The target is a muconolactone isomerase domain-containing protein from Corynebacterium.

Target sequence: MSNPYLVIIRATTPDDMDPEVRADLLQRTRDMLPAGFYQVVGQRSVAGILETEDIDAWVAQLPLAPWAEVEVTALRQR

Starting antibody Fv, numbered sequentially along each chain: VH: QVQLVQSGAEVKKPGSSVKVSCKASGGSISKHFISWVRQAPGQGLEWMGGILQALGFTNYAQKFQGRVTITADESTSTAYMELSSLRSEDTAVYYCARLDLKGLGFGFWGQGTLVTVSS VL: DIQMTQSPSSLSASVGDRVTITCRASQSVSSYLNWYQQKPGKAPKLLIYAASRLQSGVPSRFSGSGSGTDFTLTISSLQPEDFATYYCQQSYAFPFTFGQGTKVEIK

Computed backbone of the complex, before any changes:
């Protein structure tokens, strides 16, 4: 059973990471995001609604996961 | 230059647990992605999981999920791998390794810790 | 999980020979493919990262090529110290996975 979550993903990559590796991790992470994610204005983060059966597994599979802060808030239909 | 020094060999009985340590000399452990990789006698390499403690990230290979716990202690620059409910097929050399961010290869490895599980 | 398959499983070669080892991924790993050398009783040693980049301190007779699913490690002129087991490993997606290894033996 899938549940909806508000998800905010902030990149926390260190300065000594190879720029090409960083860019690729960011792009591959964006490619996993469903439609409807937005760039948060003025921040190194994206936000959107994710529906999944296992939010912890989904977060752990993100290419950027080791170098990201991920905030998750469970939602329900109003 | 960073060296990863692991705890010594262990002999364990089936059903028990083992905790192997991996200390970084000359550098921080918590700010790097530290993985554990094992190798059974005469067999290949098997990634078990890893930790980036400073950023609160852990990931375990599904085969070990529920039996393995990987932790780190920033104050002692030491990572740990604990494997529970040991079986004879867990007999292996256990390595810690540090991921290099230049191209995501493991450039630094511990010397390995032999864990023998026998009745 | 991304499966990594090496070929051959073992080979015999003489000093001075050109040796080629291949690695195939079950799905694309882009260029996130590493090669390691392991001698008996020793930890693996990184030779090649990002498919083709030579690790510091590794002799230039080692080279890597490929992208996507098909990768090759080449030793241009085998030396006595190169008799070892070689592993490929992908770092594209968790869980990271290794090939089964290729043992290079003296002929």

All structures and effects on binding described here come from computation, not from experiment.

## Trial 1: VH 57

VH F57Y is predicted to improve binding over the starting design. In CDR-H2, Phe57 rests against target Ala65 and Pro66. Tyrosine keeps that packing and adds a hydrogen bond to the backbone of target Ala60. The gain probably comes from the hydroxyl, which reaches a polar partner without giving up the ring. This design becomes the baseline.

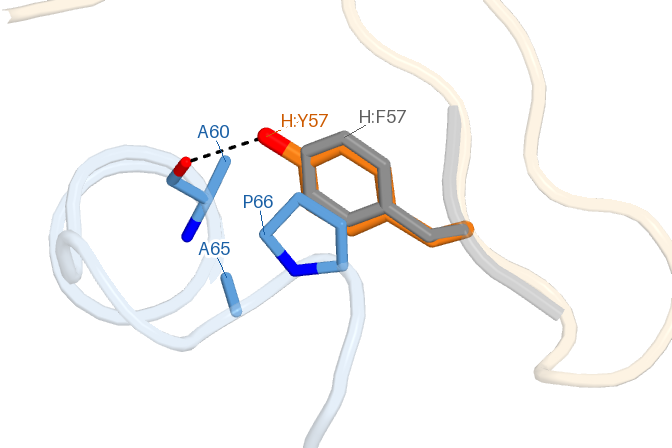
VH F57Y beside target Ala60, Ala65 and Pro66, with the old side chain in gray, the new one in orange and target residues in blue. Here and below, any dashes link polar atoms that lie close in one sampled model; only those that persist from model to model count as bonds in the text.

## Trial 2: VH 33 and VL 53

With VH F33P and VL R53W, predicted binding is much weaker. VH Phe33 in CDR-H1 only grazes target Pro66, while VL Arg53 in CDR-L2 forms salt bridges with target Asp18 and Glu20. The variant has no reliable modelled pose. Tryptophan removes the charge facing those acids, and proline may distort CDR-H1, but their effects cannot be separated. The baseline stays.

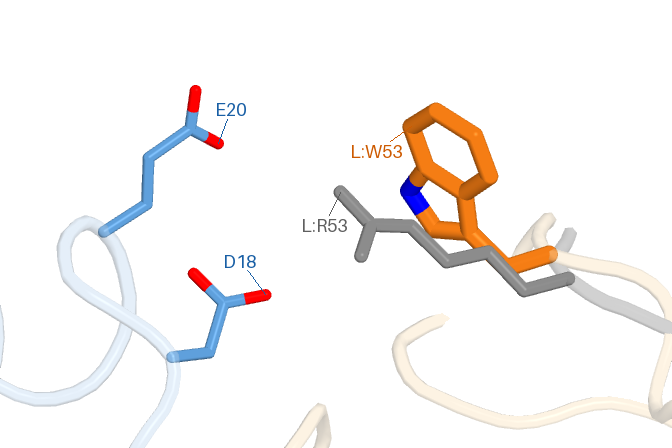
VL R53W with target Asp18 and Glu20.

## Trial 3: VL 32 and 92

VL Y32I and Y92F together leave predicted binding about the same. In CDR-L1, Ile32 lacks the hydrogen bond from Tyr32 to target Asp24, but packs against Asp24 and Val21. In CDR-L3, Phe92 keeps the packing and backbone hydrogen bond with target Arg28, neither of which needs a hydroxyl.

Contacts also shift in VH. Phe33 and Leu104 reach target Trp67, and Lys102 gains a backbone hydrogen bond with target Asp18. Meanwhile, Leu52 leaves target Pro66, and Tyr57 loses its hold on target Ala60 and Ala65. Gains and losses appear to cancel, and neither replacement is kept.

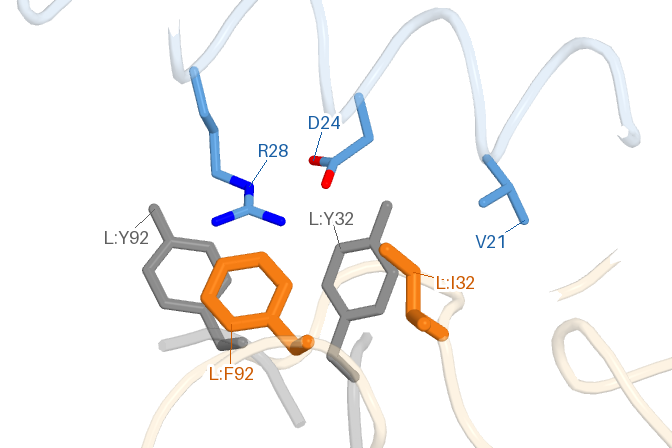
VL Y32I and Y92F with target Val21, Asp24 and Arg28.

## Trial 4: VH 55

VH L55V is expected to help binding. Leu55 in CDR-H2 touches target Trp67, whereas the shorter valine sits against Pro66. A compact side chain may fit more easily beside this target loop, although the exchange of contacts does not by itself explain the gain. Val55 joins Tyr57 in the baseline.

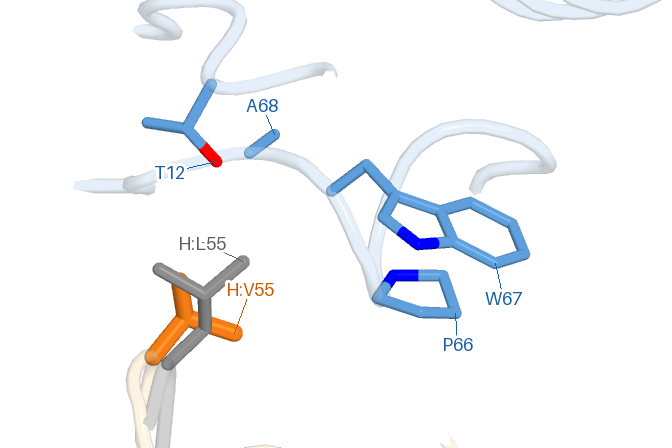
VH L55V with target Thr12, Pro66, Trp67 and Ala68.

## Trial 5: VH 57

VH Y57M is predicted to impair binding severely. Methionine has neither the flat ring that Tyr57 lays against target Ala65 and Pro66 nor the hydroxyl that bonds to Ala60. No dependable pose emerges, so the new contacts are unknown, but the result suggests that a flexible hydrophobic chain is a poor substitute for the ring. Tyr57 stays.

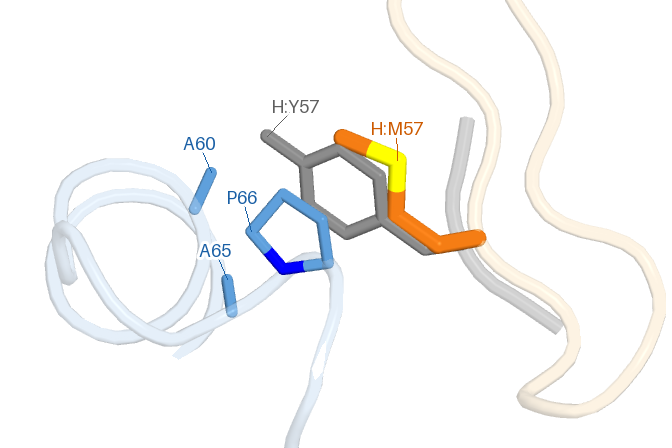
VH Y57M with target Ala60, Ala65 and Pro66.

## Trial 6: VH 52 and VL 53

Combining VH L52I with VL R53Y is expected to hurt binding. In CDR-H2, Ile52 packs against target Pro66 and Trp67 just as leucine does. VL Tyr53, however, gives up the salt bridges to target Asp18 and Glu20 and finds no stable partner. VH Tyr57 also loses its hydrogen bond to target Ala60. The lost polar contacts are a plausible cause, though either replacement could contribute. The baseline is unchanged.

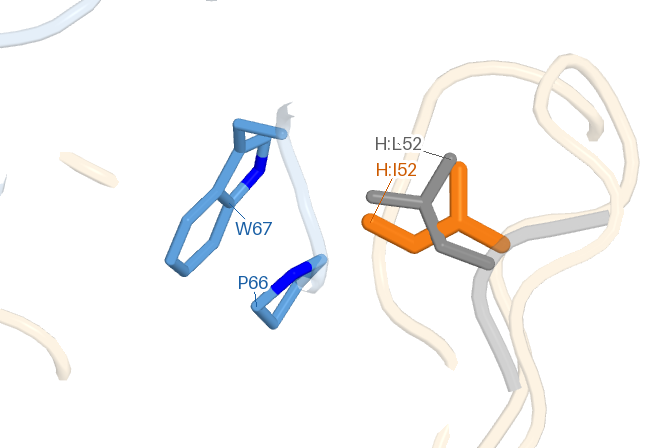
VH L52I with target Pro66 and Trp67.

## Trial 7: VL 92 and 94

Predicted binding is far weaker with VL Y92F and F94L, both in CDR-L3. Phe92 again preserves the contacts with target Arg28. Phe94 packs against target Pro66, but leucine makes no lasting contact in its place. That is the visible loss, although this pair alone cannot show how much it costs. Both replacements are dropped.

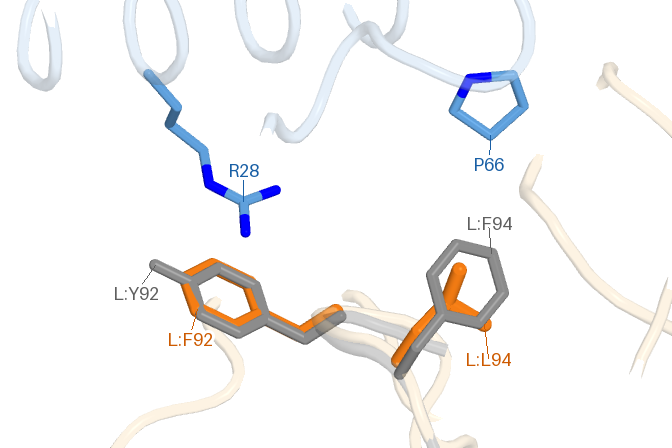
VL Y92F and F94L with target Arg28 and Pro66.

## Trial 8: VL 94

VL F94L on its own is predicted to impair binding. Leu94 again fails to hold target Pro66, probably because it lacks the reach and broad face of phenylalanine. The drop is smaller than in trial 7, suggesting that VL Y92F adds a penalty there that its contacts do not explain. The baseline keeps Phe94.

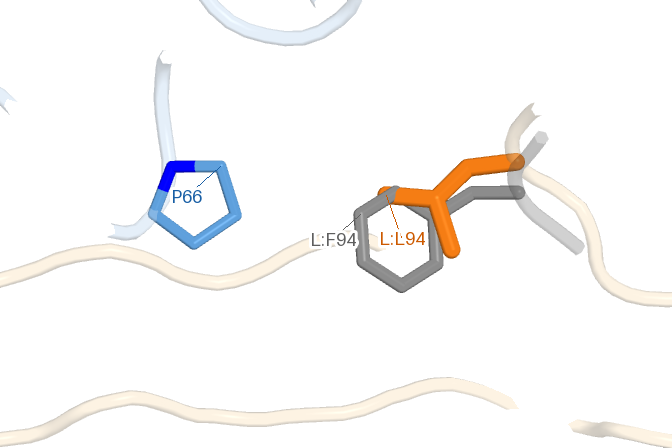
VL F94L with target Pro66.

## Trial 9: VH 52

VH L52W is expected to hurt binding badly. Leu52 lies against target Pro66 and Trp67, and with tryptophan the complex cannot be modelled with confidence. The large indole probably needs more room than this site offers. It is not carried forward.

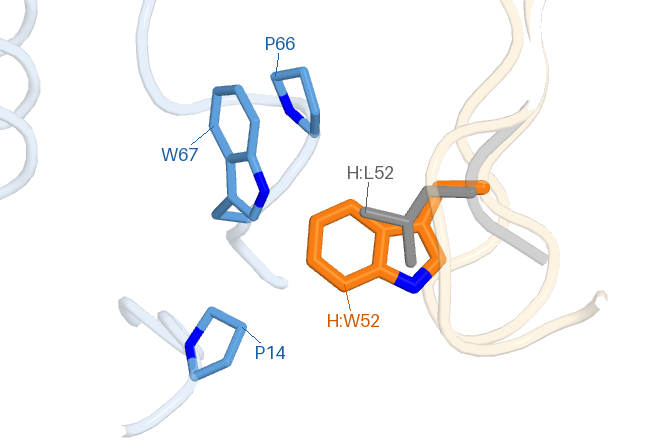
VH L52W with target Pro14, Pro66 and Trp67.

## Trial 10: VH 52 and 57

VH L52E with Y57L makes predicted binding much weaker. Glutamate introduces a charge where Leu52 meets the largely nonpolar target Pro66 and Trp67. Leucine at 57 removes the ring and hydroxyl that engage target Ala60, Ala65 and Pro66. The pose is uncertain, and either change could be responsible. The baseline stands.

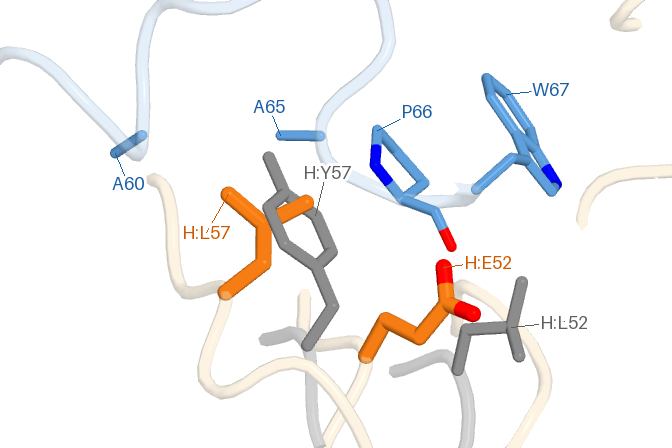
VH L52E and Y57L with target Ala60, Ala65, Pro66 and Trp67.

## Trial 11: VH 55 and 57

The pair VH V55M and Y57F has little net effect on predicted binding. Met55 keeps valine's contact with target Pro66 and extends to Thr12, Ala68 and Glu69. Phe57 still covers target Ala65 and Pro66 but cannot hydrogen-bond to Ala60. Since trial 1 favors tyrosine, methionine's wider packing may be compensating for the missing hydroxyl. Neither replacement is adopted.

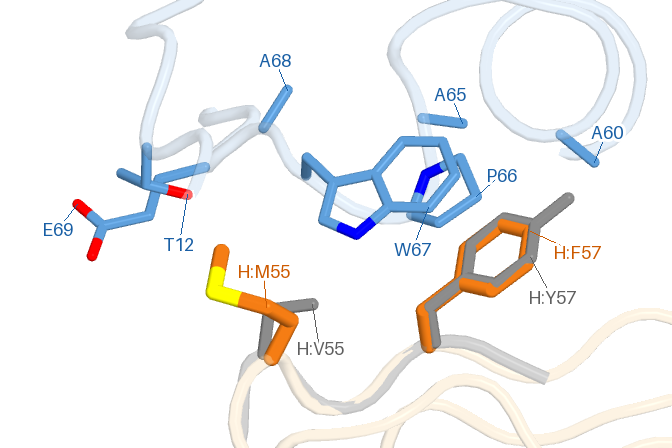
VH V55M and Y57F with target Thr12, Ala60, Ala65, Pro66, Trp67, Ala68 and Glu69.

## Trial 12: VH 57 and 101

VH Y57M and L101V are predicted to impair binding greatly. Here Met57 does pack against target Ala65 and Pro66, but without the hydrogen bond to Ala60. In the baseline, CDR-H3 Leu101 contacts target Pro14, Met17 and Trp67 and forms a backbone-to-backbone hydrogen bond with Asp18. Valine keeps the packing and adds Asp16, but loses that bond.

New contacts from VH Phe33 to target Pro66 and from VH Asn59 to the target Ala60 backbone do not rescue the design, which is discarded. Y57M alone already carries a large penalty, so the effect of Val101 remains unclear.

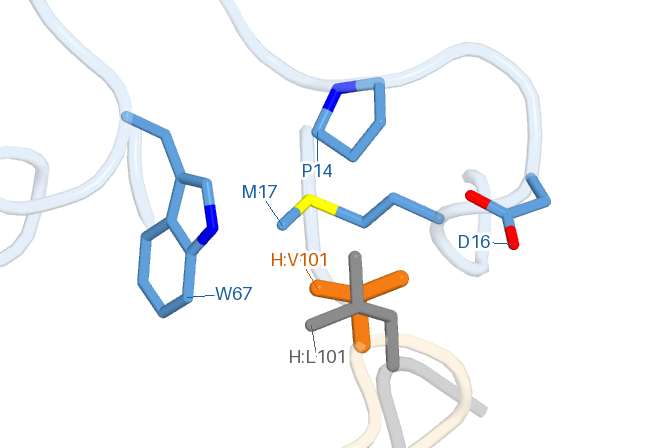
VH L101V with target Pro14, Asp16, Met17 and Trp67.

## Trial 13: VH 99

With VH L99F, predicted binding is far weaker. Leu99 in CDR-H3 packs against target Trp67, and the phenylalanine variant yields no trustworthy pose. Both side chains are hydrophobic, so shape is the likely problem: a rigid ring may crowd the tryptophan or the neighboring antibody loops. Leu99 is retained.

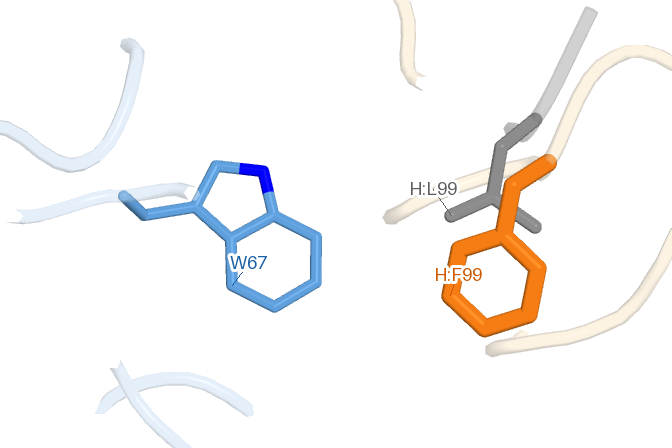
VH L99F with target Trp67.

## Trial 14: VH 57 and VL 94

VH Y57F together with VL F94L is expected to hurt binding. VH Phe57 keeps its packing on target Ala65 and Pro66 but loses the Ala60 hydrogen bond, and VL Leu94 only brushes target Pro66. The direction agrees with trials 1 and 8, which favor the baseline residue at each position. Both baseline residues stay.

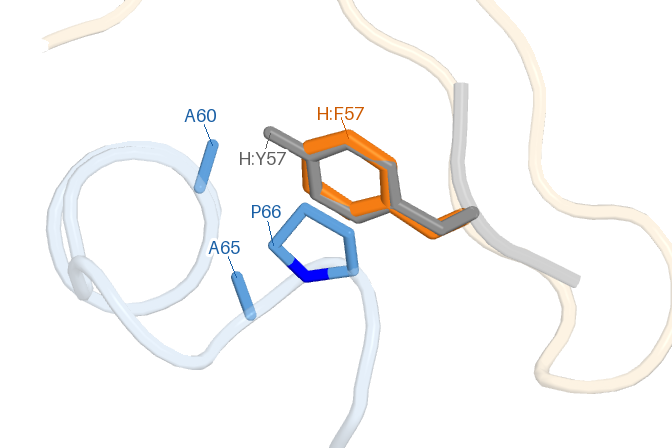
VH Y57F with target Ala60, Ala65 and Pro66.

## Trial 15: VH 57 and 104

VH Y57D and L104F are predicted to impair binding sharply. Aspartate replaces the ring over target Ala65 and Pro66 with a short, charged group. Phenylalanine adds bulk where CDR-H3 Leu104 meets target Val21 in a helix. The model does not settle on a pose. Losing the ring at 57 could be enough to account for this, so little can be concluded about Phe104. The baseline is kept.

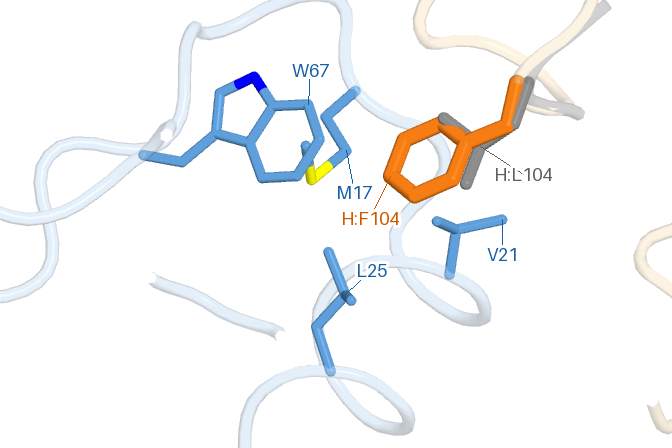
VH L104F with target Met17, Val21, Leu25 and Trp67.

## Trial 16: VH 31 and VL 94

Predicted binding is stronger with VH K31R and VL F94R. Neither lysine nor arginine at VH 31, in CDR-H1, holds a steady contact with the target. VL Arg94 preserves the packing on target Pro66 and adds hydrogen bonds to the backbone of Ala60 and Leu62. Its long chain can lie against the proline while its guanidinium group donates to carbonyls near the end of a helix.

Elsewhere, VH Phe33 gains packing on target Pro66, and VL Arg53 loses its salt bridge with target Asp18. The contacts point to Arg94 as the likelier contributor, but it is not tested alone. Both replacements enter the baseline.

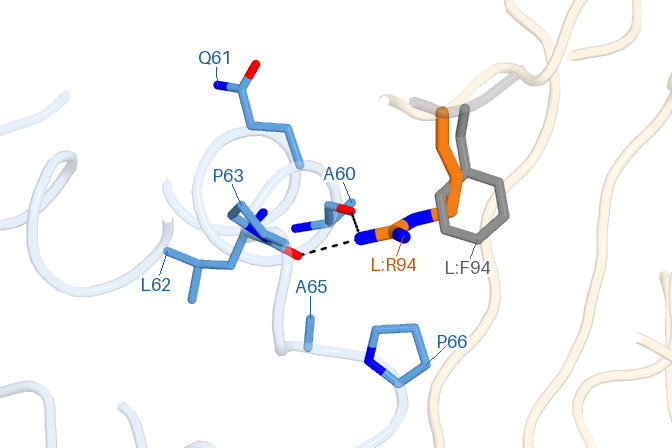
VL F94R with target Ala60, Gln61, Leu62, Pro63, Ala65 and Pro66.

## Trial 17: VH 52 and 102

VH L52N with K102N is expected to help binding. Asn52 trades leucine's packing on target Pro66 and Trp67 for a hydrogen bond to the Pro66 backbone. In CDR-H3, Asn102 is as marginal to target Asp18 and Val21 as lysine is. VH Leu104 gains contact with target Trp67, while VH Val55 leaves target Pro66.

A small, neutral amide may suit position 52 because it pairs with the backbone without adding bulk or charge. The changes at 52 and 102 cannot be credited separately, and both pass into the baseline.

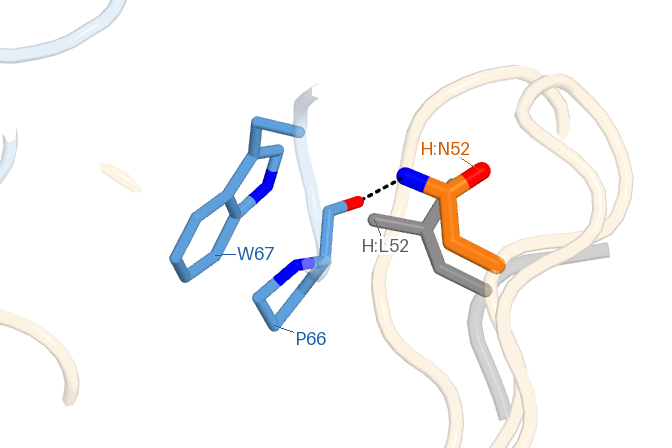
VH L52N with target Pro66 and Trp67.

## Trial 18: VH 52 and 101

VH N52L and L101F are predicted to impair binding heavily. Leu52 regains its packing on target Pro66 and Trp67 but gives up the backbone hydrogen bond. Phe101 touches target Pro14, Asp16 and Met17, losing both the contact with Trp67 and the backbone bond to Asp18. VH Val55 returns to target Pro66 as VH Phe33 leaves it. The larger ring may displace CDR-H3, though the reversion at 52 could share the cost. The baseline does not change.

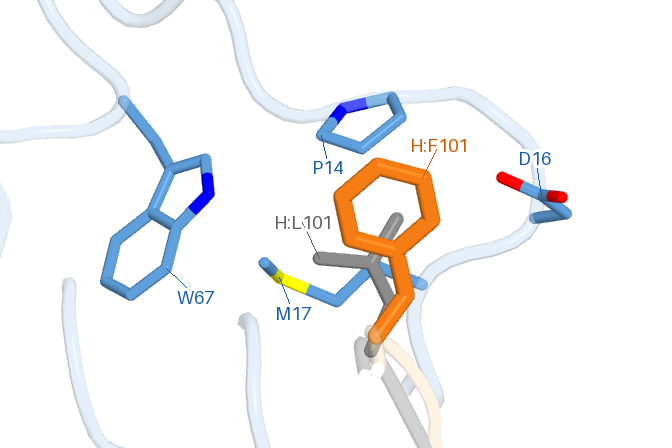
VH L101F with target Pro14, Asp16, Met17 and Trp67.

## Final design and what the predictions favor

The best design is the baseline from trial 17, carrying VH K31R, L52N, L55V, F57Y and K102N with VL F94R. Its interface is modelled with confidence, and its predicted binding is much stronger than that of the starting design.

Final sequence: VH: QVQLVQSGAEVKKPGSSVKVSCKASGGSISRHFISWVRQAPGQGLEWMGGINQAVGYTNYAQKFQGRVTITADESTSTAYMELSSLRSEDTAVYYCARLDLNGLGFGFWGQGTLVTVSS VL: DIQMTQSPSSLSASVGDRVTITCRASQSVSSYLNWYQQKPGKAPKLLIYAASRLQSGVPSRFSGSGSGTDFTLTISSLQPEDFATYYCQQSYARPFTFGQGTKVEIK

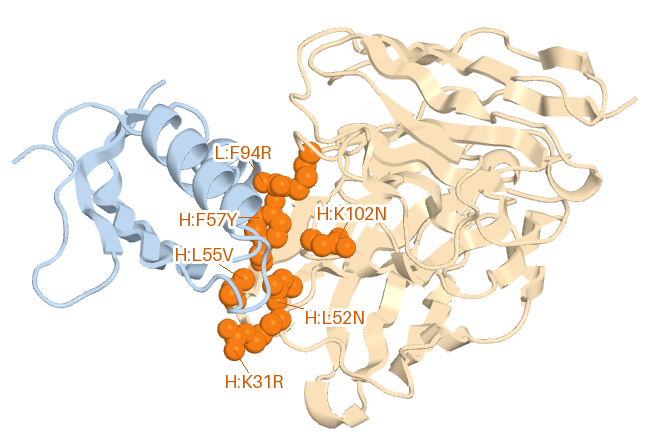
The whole final complex, with the target in pale blue, the binder in pale orange and side chains that differ from the start as orange spheres.

The predictions favor a binder that packs around target Pro66 and Trp67 while hydrogen-bonding to the nearby backbone. Tyrosine at VH 57 and arginine at VL 94 each do both, covering Pro66 and reaching Ala60, with Arg94 also bonding to Gln61 and Leu62 in the final model. VH Asn52 bonds to the backbone of target Pro66, and VH Phe33 packs against that proline. Valine is preferred to leucine at VH 55, where it ends up against target Ala68 and Glu69. The support for Asn52 and Arg94 comes from paired replacements, and their partners, VH Asn102 and Arg31, have no clear interface role.

In CDR-H3, the predictions favor keeping leucine at 99, 101 and 104. All of them touch target Trp67, with Leu101 also engaging target Pro14, Met17 and the Asp18 backbone, and Leu104 meeting target Val21. VL Tyr32 and Tyr92 hold target Asp24 and Arg28, though changing them together to isoleucine and phenylalanine is tolerated. The case for VL Arg53 is less firm: both pairs that replace it fare worse, yet its salt bridges are absent from the final model.

The clearest things to avoid are a nonaromatic residue at VH 57, tryptophan at VH 52, phenylalanine at VH 99 and leucine at VL 94. Proline at VH 33, glutamate at VH 52, valine at VH 101 and phenylalanine at VH 101 or 104 are also suspect, although each appears only alongside another replacement.